# Mutating an antibody Fv against a DUF1330 protein

The binder covers a surface of helices, strands and loops on a DUF1330 domain-containing protein from unclassified Pelagibacteraceae. On the helical side, a leucine and a valine form a hydrophobic patch among charged and polar residues. The neighbouring strands and loops are largely polar and carry several acidic side chains.

Target sequence: MKKSKSKVQNMKKGYLIVRINISDTELFKQYPPLSTKAVEKFGGKYLIRGGTFEVVEGKWPAERTTVVEFESFDKAKEFYNSLEYNEAKKVRQESADTDFILIEGY

Starting Fv: VH: QVQLVQSGAEVKKPGASVKVSCKGSGYTFTSSMVHWVRQAPGQRLEWIGEIFVLLDKPRYNQKFKGRVTLTVDISASTAYMELSSLRSEDTAVYYCARGQALIYPLDIWGQGTLVTVSS VL: DVVMTQSPLSLPVTPGEPASISCRSSQSLLLHGRNNKLNWYLQKPGQSPQLLIYGGSNRFSGVPDRFSGSGSGTDFTLKISRVEAEDVGVYYCMQKLQGIATFGQGTKVEIK

Predicted structure:
């Protein structure tokens, strides 16, 4: 089998989905520039960044929702664990309560 | 052994300045906040301010803004609080405390530094 | 500023009996219907404060299970199910929302 089959298997996208409740607004202002730089370094694409939402059913106890697409689930994991994201991660953790998942696309 | 060790007691005259040190050990110093809190005799705890070590970014209780300066020396894992234009009502025990990301503001405290201001 | 009000300010107790301390904030500490930004500390005689409860109800590592926190929004309670001699000291509630911290007046718990 040619490498094209393994590339098709790696073409499943990877996503991060984050629900953010900002507990320290002034400190949180430092996060977006740092997170954007790291996301871009790992080839991420913001699909949703604090977009307006409506709760249609159930509960979504979040002030802000962010979705980023990466070329694979492995790339999303590399981003999250990277030195490049580390500074942003610390700022986010100090300034917001979050639910942060990495999930493989269909 | 996560700990914060502060400099020793100080006696000062009104109008002078004091600089208290706080050395952290047993943890990654740059991954935390350092808070400063004081307690005058018989009084409640009073938050002075904080410094986000990684960004070298202080924030102050407005009551002390203009008289207090918070700094860090990352290479020495040490935070400093300098309070100027001292008055007798500044007599207190001054504590440093660590704030850890997400969950635990002021989870580990230094032993306290008594600053006495007397004429 | 967020004002934190504790009651009682003095609480004499008999060892083995329960104790309850109230803390009220001048504004809600419940972040977006989910997280309470309220902590409890104990300062034993001659010692630095120590963290007991964070987020309104979560026990800090190593804190005995006789300590429990409850409440939400503006009204919070610290309970000690059976007071021991080592529990004497001053208890403080603290809020830290928007980066500014304020403490309650303290509740002195002592053996009568």
């Amino acid at each position: 089998m040619k490498k094209s089959k393994s590339k098709v298997q790696n073409m499943k996208k990877g996503y991060l989905i984050v629900r953010i409740n900002i507990s320290d607004t002034e400190l949180f202002k430092q996060y977006p520039p740092l997170s954007t730089k790291a996301v871009e370094k790992f080839g991420g694409k913001y699909l949703i960044r604090g977009g307006t939402f409506e709760v249609v059913e159930g509960k979504w106890p979040a002030e802000r929702t962010t979705v980023v697409e990466f070329e694979s689930f492995d790339k999303a994991k590399e981003f999250y664990n990277s030195l490049e994201y580390n500074e942003a991660k610390k700022v986010r953790q100090e300034s917001a309560d979050t639910d942060f998942i990495l999930i493989e696309g269909y | 052994q996560v700990q914060l060790v502060q400099s020793g007691a100080e006696v000062k005259k009104p109008g002078a300045s004091v600089k208290v040190s706080c050395k952290g050990s047993g943890y990654t110093f740059t991954s935390s906040m350092v808070h400063w809190v004081r307690q005058a005799p018989g009084q409640r705890l009073e938050w002075i301010g904080e410094i986000f070590v990684l960004l070298d970014k202080p924030r102050y209780n407005q009551k002390f803004k203009g008289r207090v300066t918070l700094t860090v020396d990352i290479s020495a894992s040490t935070a400093y609080m300098e309070l100027s234009s001292l008055r007798s009502e500044d007599t207190a025990v001054y504590y440093c405390a660590r704030g850890q990301a997400l969950i635990y503001p002021l989870d580990i405290w230094g032993q306290g530094t008594l600053v006495t201001v007397s004429s | 500023d967020v004002v934190m009000t504790q009651s009682p300010l003095s609480l004499p107790v008999t060892p083995g009996e329960p104790a309850s301390i109230s803390c009220r904030s001048s504004q809600s500490l419940l972040l977006h219907g989910r997280n309470n930004k309220l902590n409890w500390y104990l300062q034993k005689p001659g010692q630095s404060p120590q963290l007991l409860i964070y987020g309104g109800s979560n026990r800090f590592s190593g804190v005995p299970d006789r300590f429990s926190g409850s409440g939400s929004g503006t009204d919070f309670t610290l309970k000690i199910s059976r007071v021991e001699a080592e529990d004497v000291g001053v208890y403080y509630c603290m809020q830290k929302l928007q980066g500014i911290a304020t403490f309650g007046q303290g509740t002195k718990v002592e053996i009568k």

All structures and outcomes here are computed predictions, not measurements. Numbering is sequential along each chain. Binder residues are marked VH or VL, and unmarked residues belong to the target.

At the start, CDR-H1 and CDR-H2 lie against the helices, with VH Phe52 resting on Leu27, Val91 and Glu94. CDR-L1 faces the strands, and CDR-L3 meets the stretch from Ser23 to Thr25. Each candidate is made from the running best and compared with it.

1. VH Ser32 to His and VH Tyr104 to Lys together strengthen the modelled interaction. Neither position, in CDR-H1 and CDR-H3 respectively, holds a steady target contact before or after. Elsewhere, VH Ala101 gains packing against Glu94, and VL Asn35 gains a hydrogen bond to Asp97. The benefit may therefore be indirect, through loop positioning. Both mutations are carried forward.

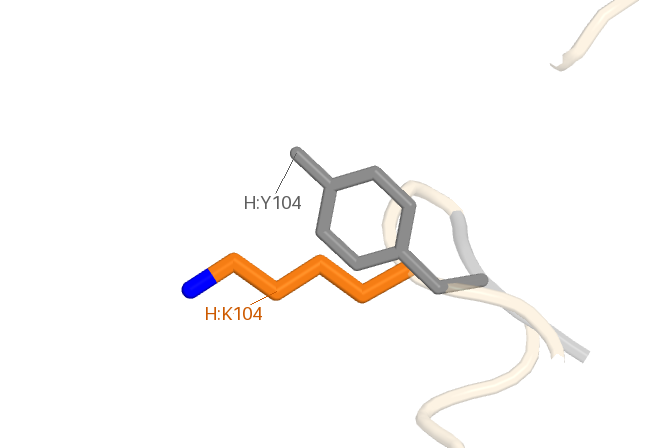
VH Tyr104 to Lys, with the old side chain gray and the new one orange; target residues are blue in close-ups, but none is near enough to appear here. These views use one predicted model apiece and draw its polar contacts as dashes; some don't hold up in repeat predictions, and the text doesn't count them.

2. With VH Leu102 to Lys and VL Gly99 to Lys, the Fv is predicted to bind far worse. The leucine lies against Gln93 and Asp97, while the CDR-L3 glycine only brushes Ser23 and Asp24. Lysines might seem suited to those aspartates, but the model cannot place this candidate reliably. Lost packing or crowding could be responsible, and neither mutation is kept.

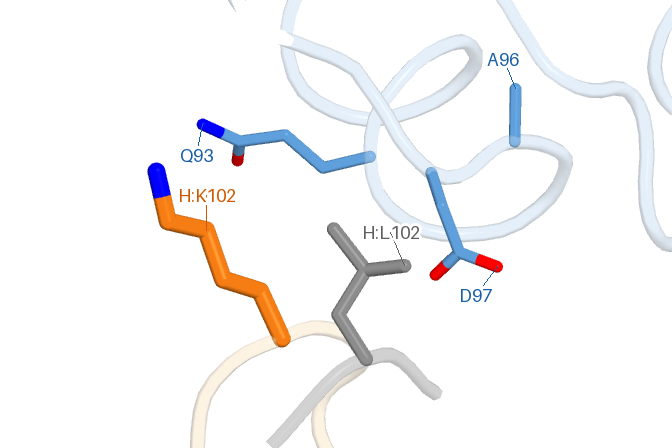
VH Leu102 to Lys, with target Gln93, Ala96 and Asp97.

3. Changing VH Leu55 to Ile and VL Gly99 to Asp gives a much poorer predicted binder. The CDR-H2 leucine touches Glu87 and Val91, but no dependable pose shows what the replacements do. Isoleucine branches closer to the backbone and may fit badly, while aspartate could repel Asp24. The running best stands.

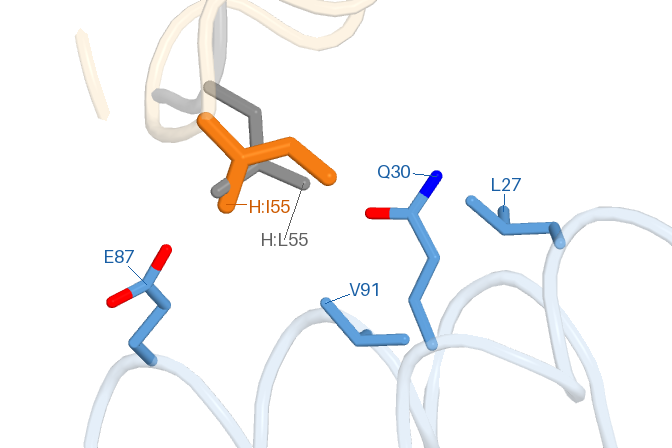
VH Leu55 to Ile, near target Leu27, Gln30, Glu87 and Val91.

4. VH Leu55 to Phe, paired with VL His32 to Gly, is predicted to be advantageous. Phenylalanine keeps the contacts with Glu87 and Val91 and offers them a broader nonpolar face. In CDR-L1, glycine gives up the histidine's packing on Asn21 and Glu63 and just grazes Asn21 and Pro61. Better helix coverage or a less crowded loop could explain the gain. Both mutations join the running best.

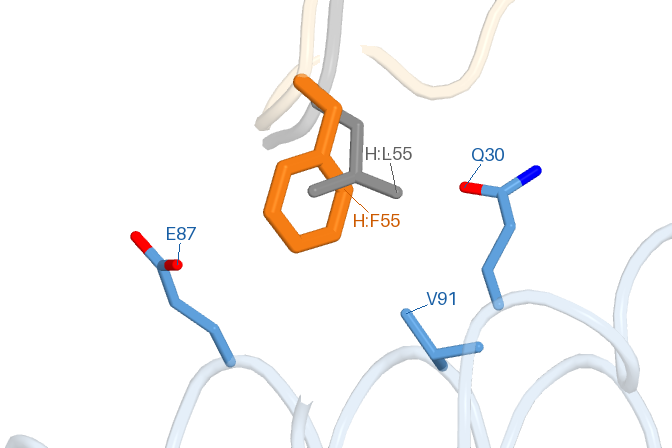
VH Leu55 to Phe, beside target Gln30, Glu87 and Val91.

5. VH Arg59 to Glu with VL Gly99 to Lys leaves the Fv far less likely to bind, by the model. The CDR-H2 arginine forms a salt bridge with Asp24, which glutamate would be expected to repel. Lysine also adds bulk where glycine skims Ser23 and Asp24. Without a trustworthy pose, both explanations remain inferences, and the pair is dropped.

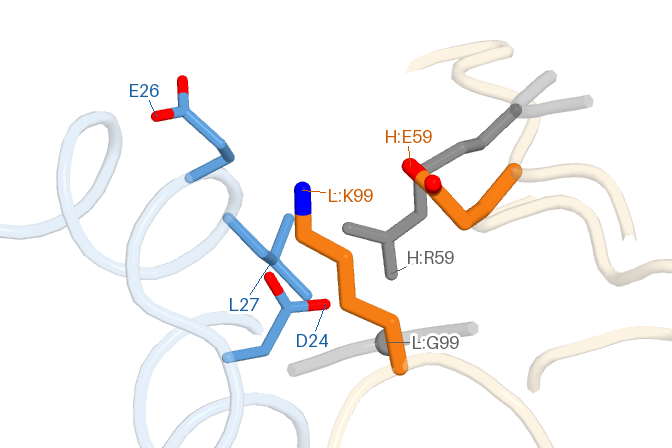
VL Gly99 to Lys and VH Arg59 to Glu, with target Asp24, Glu26 and Leu27.

6. Mutating VH Pro105 to Ala and VL Ala101 to Val yields a better predicted binder. Neither site contacts the target steadily in either form. However, VH Lys104 now hydrogen bonds to the backbone of Gln93 and Ala96, while VH Ala101 loses its backbone hydrogen bond to Glu94 and gains packing on Gln93. Removing the rigid proline may let CDR-H3 settle differently, though the valine could also contribute. Both are retained.

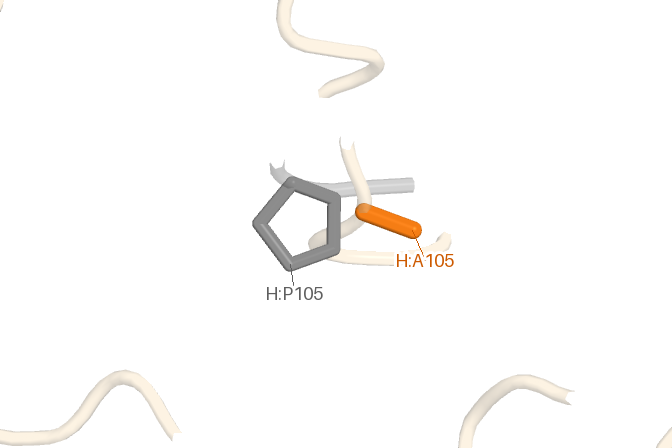
VH Pro105 to Ala, with no target residue close enough to draw.

7. When VH Ser31 to Asp is made alone, the modelled interaction gets stronger. Serine scarcely reaches Lys90, whereas aspartate packs against it and forms a salt bridge. The gain belongs to this single mutation, and probably comes from matching the lysine's positive charge. The aspartate enters the running best.

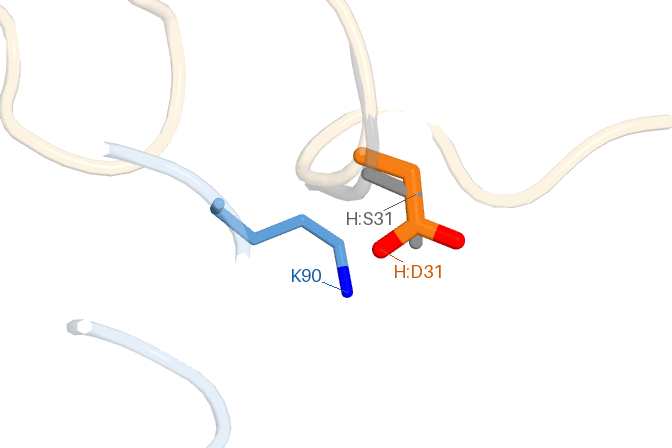
VH Ser31 to Asp, next to target Lys90.

8. VH Ala101 to Lys plus VL Gly32 to Leu is predicted to be severely damaging. The alanine fits against Gln93 and Glu94, and the glycine sits at the edge of Asn21 and Pro61. Larger side chains may lack room at either site, although the new complex is too uncertain to show this. Neither mutation goes forward.

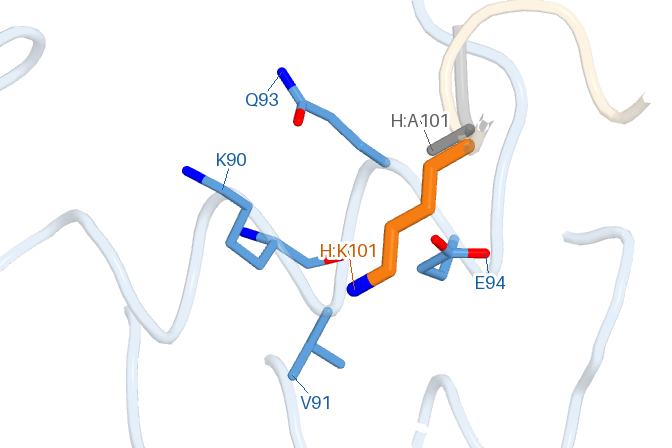
VH Ala101 to Lys, laid onto the earlier design's pose, with target Lys90, Val91, Gln93 and Glu94.

9. After VH Asp31 to Gln and VH Phe52 to Arg, the modelled interaction becomes much weaker. The aspartate pairs with Lys90, and the phenylalanine touches Leu27, Lys90, Val91 and Glu94. No reliable pose emerges, but neutral glutamine cannot form a salt bridge, and arginine would bring charge onto the hydrophobic patch. Both are discarded.

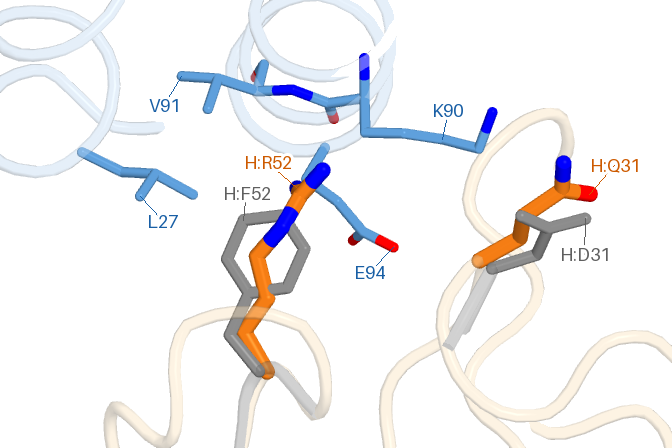
VH Phe52 to Arg and VH Asp31 to Gln, overlaid on the earlier pose, with target Leu27, Lys90, Val91 and Glu94.

10. A candidate carrying VH Phe55 to Trp and VH Ala101 to Ile is predicted to bind far worse. Both mutations enlarge side chains that already meet the target, the first at Glu87 and Val91, the second at Gln93 and Glu94. Overfilling is plausible, but the model finds no convincing arrangement in which to check it. The running best is unchanged.

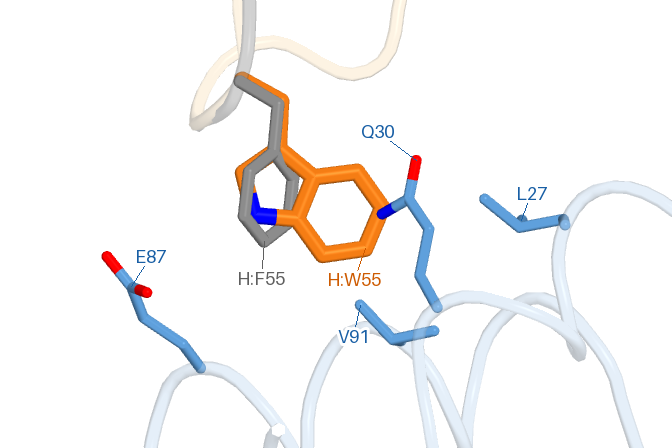
VH Phe55 to Trp, overlaid on the earlier pose, with target Leu27, Gln30, Glu87 and Val91.

11. VH Asp31 to Trp and VL Gly32 to His make a poorer predicted binder. Tryptophan still touches Lys90 but forfeits the salt bridge. Histidine packs against Asn21, Ala62 and Glu63 and hydrogen bonds to the Ala62 backbone, while VL Asn35 loses its hydrogen bond to Asp97. The added contacts apparently fail to repay the losses, and the pair is set aside.

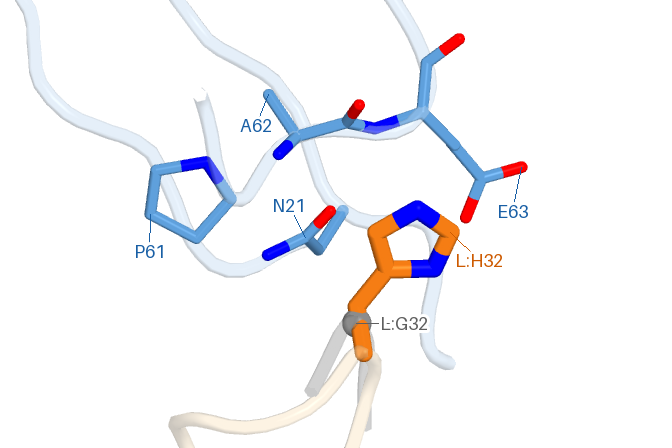
VL Gly32 to His, among target Asn21, Pro61, Ala62 and Glu63.

12. VL Leu97 to Asn is predicted to be tolerated, with about the same outcome as the running best. Packing on Ser23 fades to a glancing touch, while neighbouring VL Gln98 gains a hydrogen bond to the Ser23 backbone and contact with Asp24. These shifts may offset each other. The leucine stays.

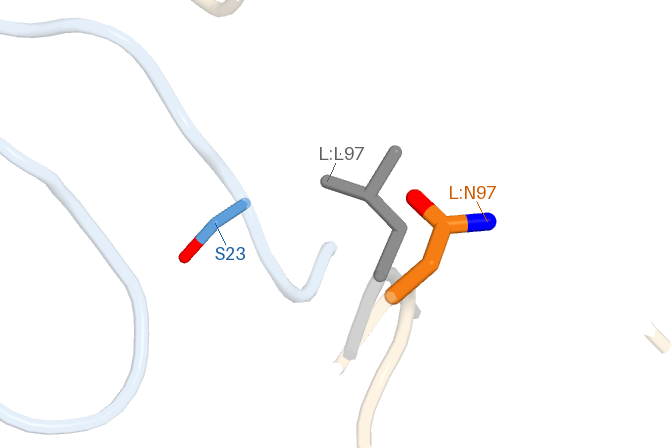
VL Leu97 to Asn, beside target Ser23.

13. With VL Gln98 to Asn and VL Gly99 to Arg, the model rates binding as less likely. Glutamine makes a backbone-to-backbone hydrogen bond with Ser23 and also bonds to Thr25, including its backbone. The shorter asparagine merely grazes Ser23 and Asp24. Arginine, replacing a glycine that hardly meets Asp24, gains a salt bridge with Glu26, and VH Glu50 no longer sits near the like-charged Asp24. The lost hydrogen bonds seem to matter more, and neither mutation is kept.

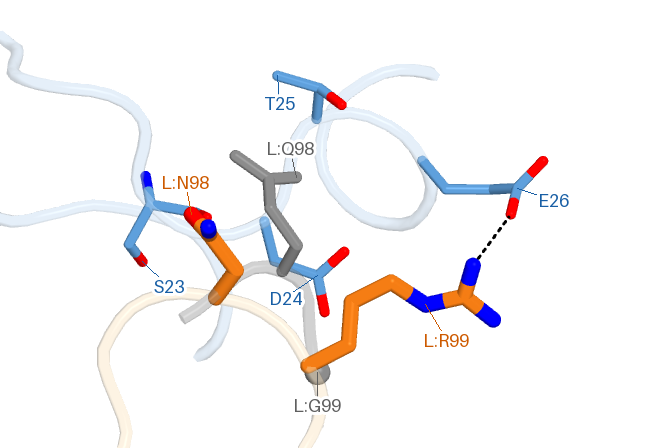
VL Gln98 to Asn and VL Gly99 to Arg, with target Ser23, Asp24, Thr25 and Glu26.

14. VL Gly32 to Glu and VL Arg34 to Met sharply weaken the modelled interaction. The arginine, though close to the positive Arg19, packs against Pro61 and forms a salt bridge with Asp99. Methionine instead lies against Asn21 and Asp97, and glutamate makes only faint contact with Asn21. Removing positive charge while adding negative charge probably suits this acidic region poorly. The running best holds.

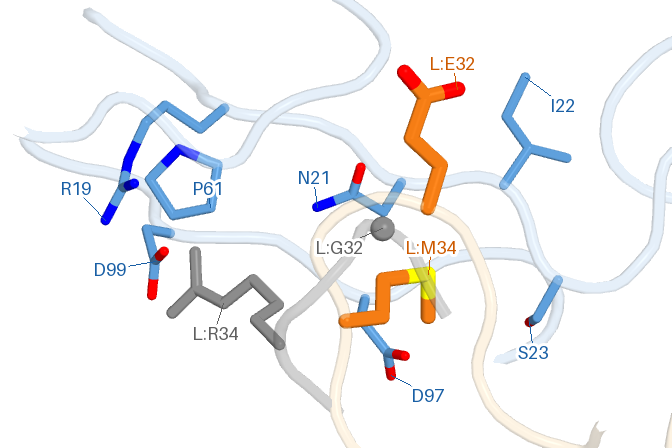
VL Arg34 to Met and VL Gly32 to Glu, with target residues including Arg19, Asn21, Pro61, Asp97 and Asp99.

15. The Fv with VH Arg59 to His and VL Leu31 to Lys is predicted to bind worse. Histidine loses the Asp24 salt bridge and finds no steady partner. Lysine exchanges the leucine's packing along Asn21, Ile22 and Ser23 for a salt bridge with Glu63. The hydrogen bond from VL Asn35 to Asp97 disappears, as does the close approach of VH Glu50 to Asp24. The new charge pair seems insufficient compensation, and both mutations are dropped.

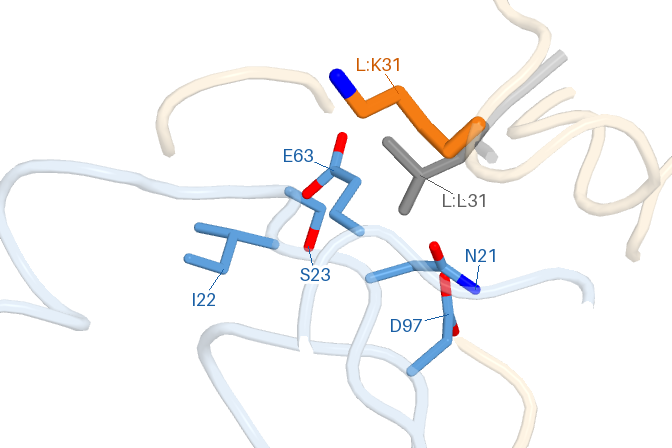
VL Leu31 to Lys, with target Asn21, Ile22, Ser23, Glu63 and Asp97.

16. VH Arg59 to Asn and VL Leu97 to Ile leave predicted binding about the same. Asparagine makes no steady contact in place of the Asp24 salt bridge, and isoleucine touches Ser23 more lightly than leucine. VH Glu50 is again no longer close to Asp24, so relief of repulsion may balance the loss. This suggests that the missing bridge alone does not explain candidates 5 and 15. Neither mutation is adopted.

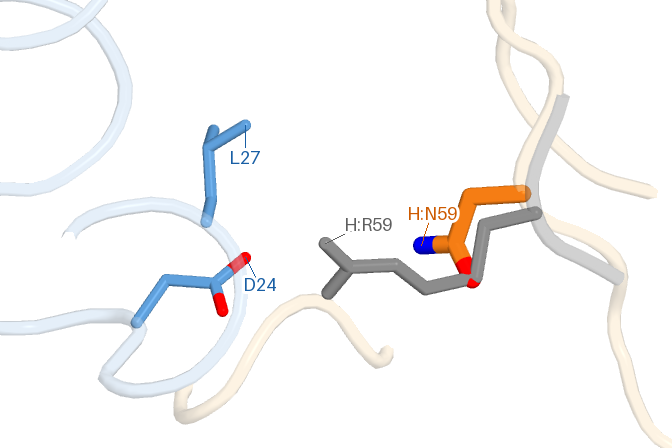
VH Arg59 to Asn, near target Asp24 and Leu27.

The overall best is candidate 7, a far better predicted binder than the start. It carries VH Ser31 to Asp, VH Ser32 to His, VH Leu55 to Phe, VH Tyr104 to Lys, VH Pro105 to Ala, VL His32 to Gly and VL Ala101 to Val.

Final Fv: VH: QVQLVQSGAEVKKPGASVKVSCKGSGYTFTDHMVHWVRQAPGQRLEWIGEIFVLFDKPRYNQKFKGRVTLTVDISASTAYMELSSLRSEDTAVYYCARGQALIKALDIWGQGTLVTVSS VL: DVVMTQSPLSLPVTPGEPASISCRSSQSLLLGGRNNKLNWYLQKPGQSPQLLIYGGSNRFSGVPDRFSGSGSGTDFTLKISRVEAEDVGVYYCMQKLQGIVTFGQGTKVEIK

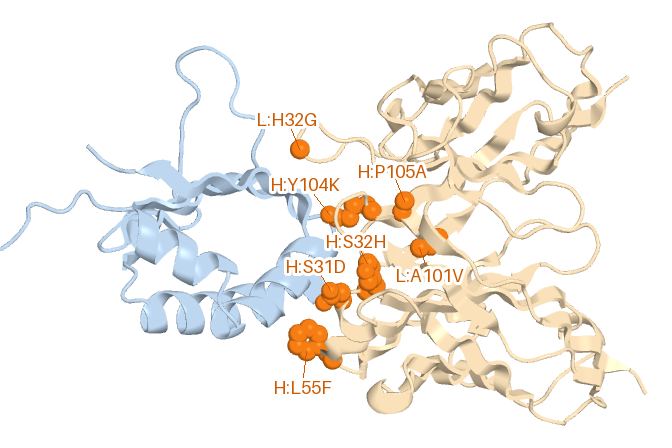
The whole final complex, with the target pale blue, the binder pale orange and side chains that differ from the start as orange spheres.

On the helices, the predictions favor hydrophobic cover from VH Phe52, VH Leu54 and VH Phe55, with VH Met33 and a small VH Ala101 against Glu94. The clearest single preference is for a negative charge, VH Asp31, facing Lys90.

On the strands, they favor positive and polar partners for the aspartates. In the final model, VH Lys104 and VL Lys37 form salt bridges with Asp97, VL Asn35 hydrogen bonds to it, and VL Arg34 pairs with Asp99. Nearby, VL Leu31 supplies nonpolar packing, and VL Gln98 supplies hydrogen bonds to Ser23 and Thr25. VH Arg59 and VL Leu97 allow some substitution.

The predictions argue against putting charge on the hydrophobic patch, making CDR-L1 more acidic, or enlarging VH Ala101, VL Gly32 or VL Gly99. These cautions all come from paired mutations, so the contribution of each position remains an inference.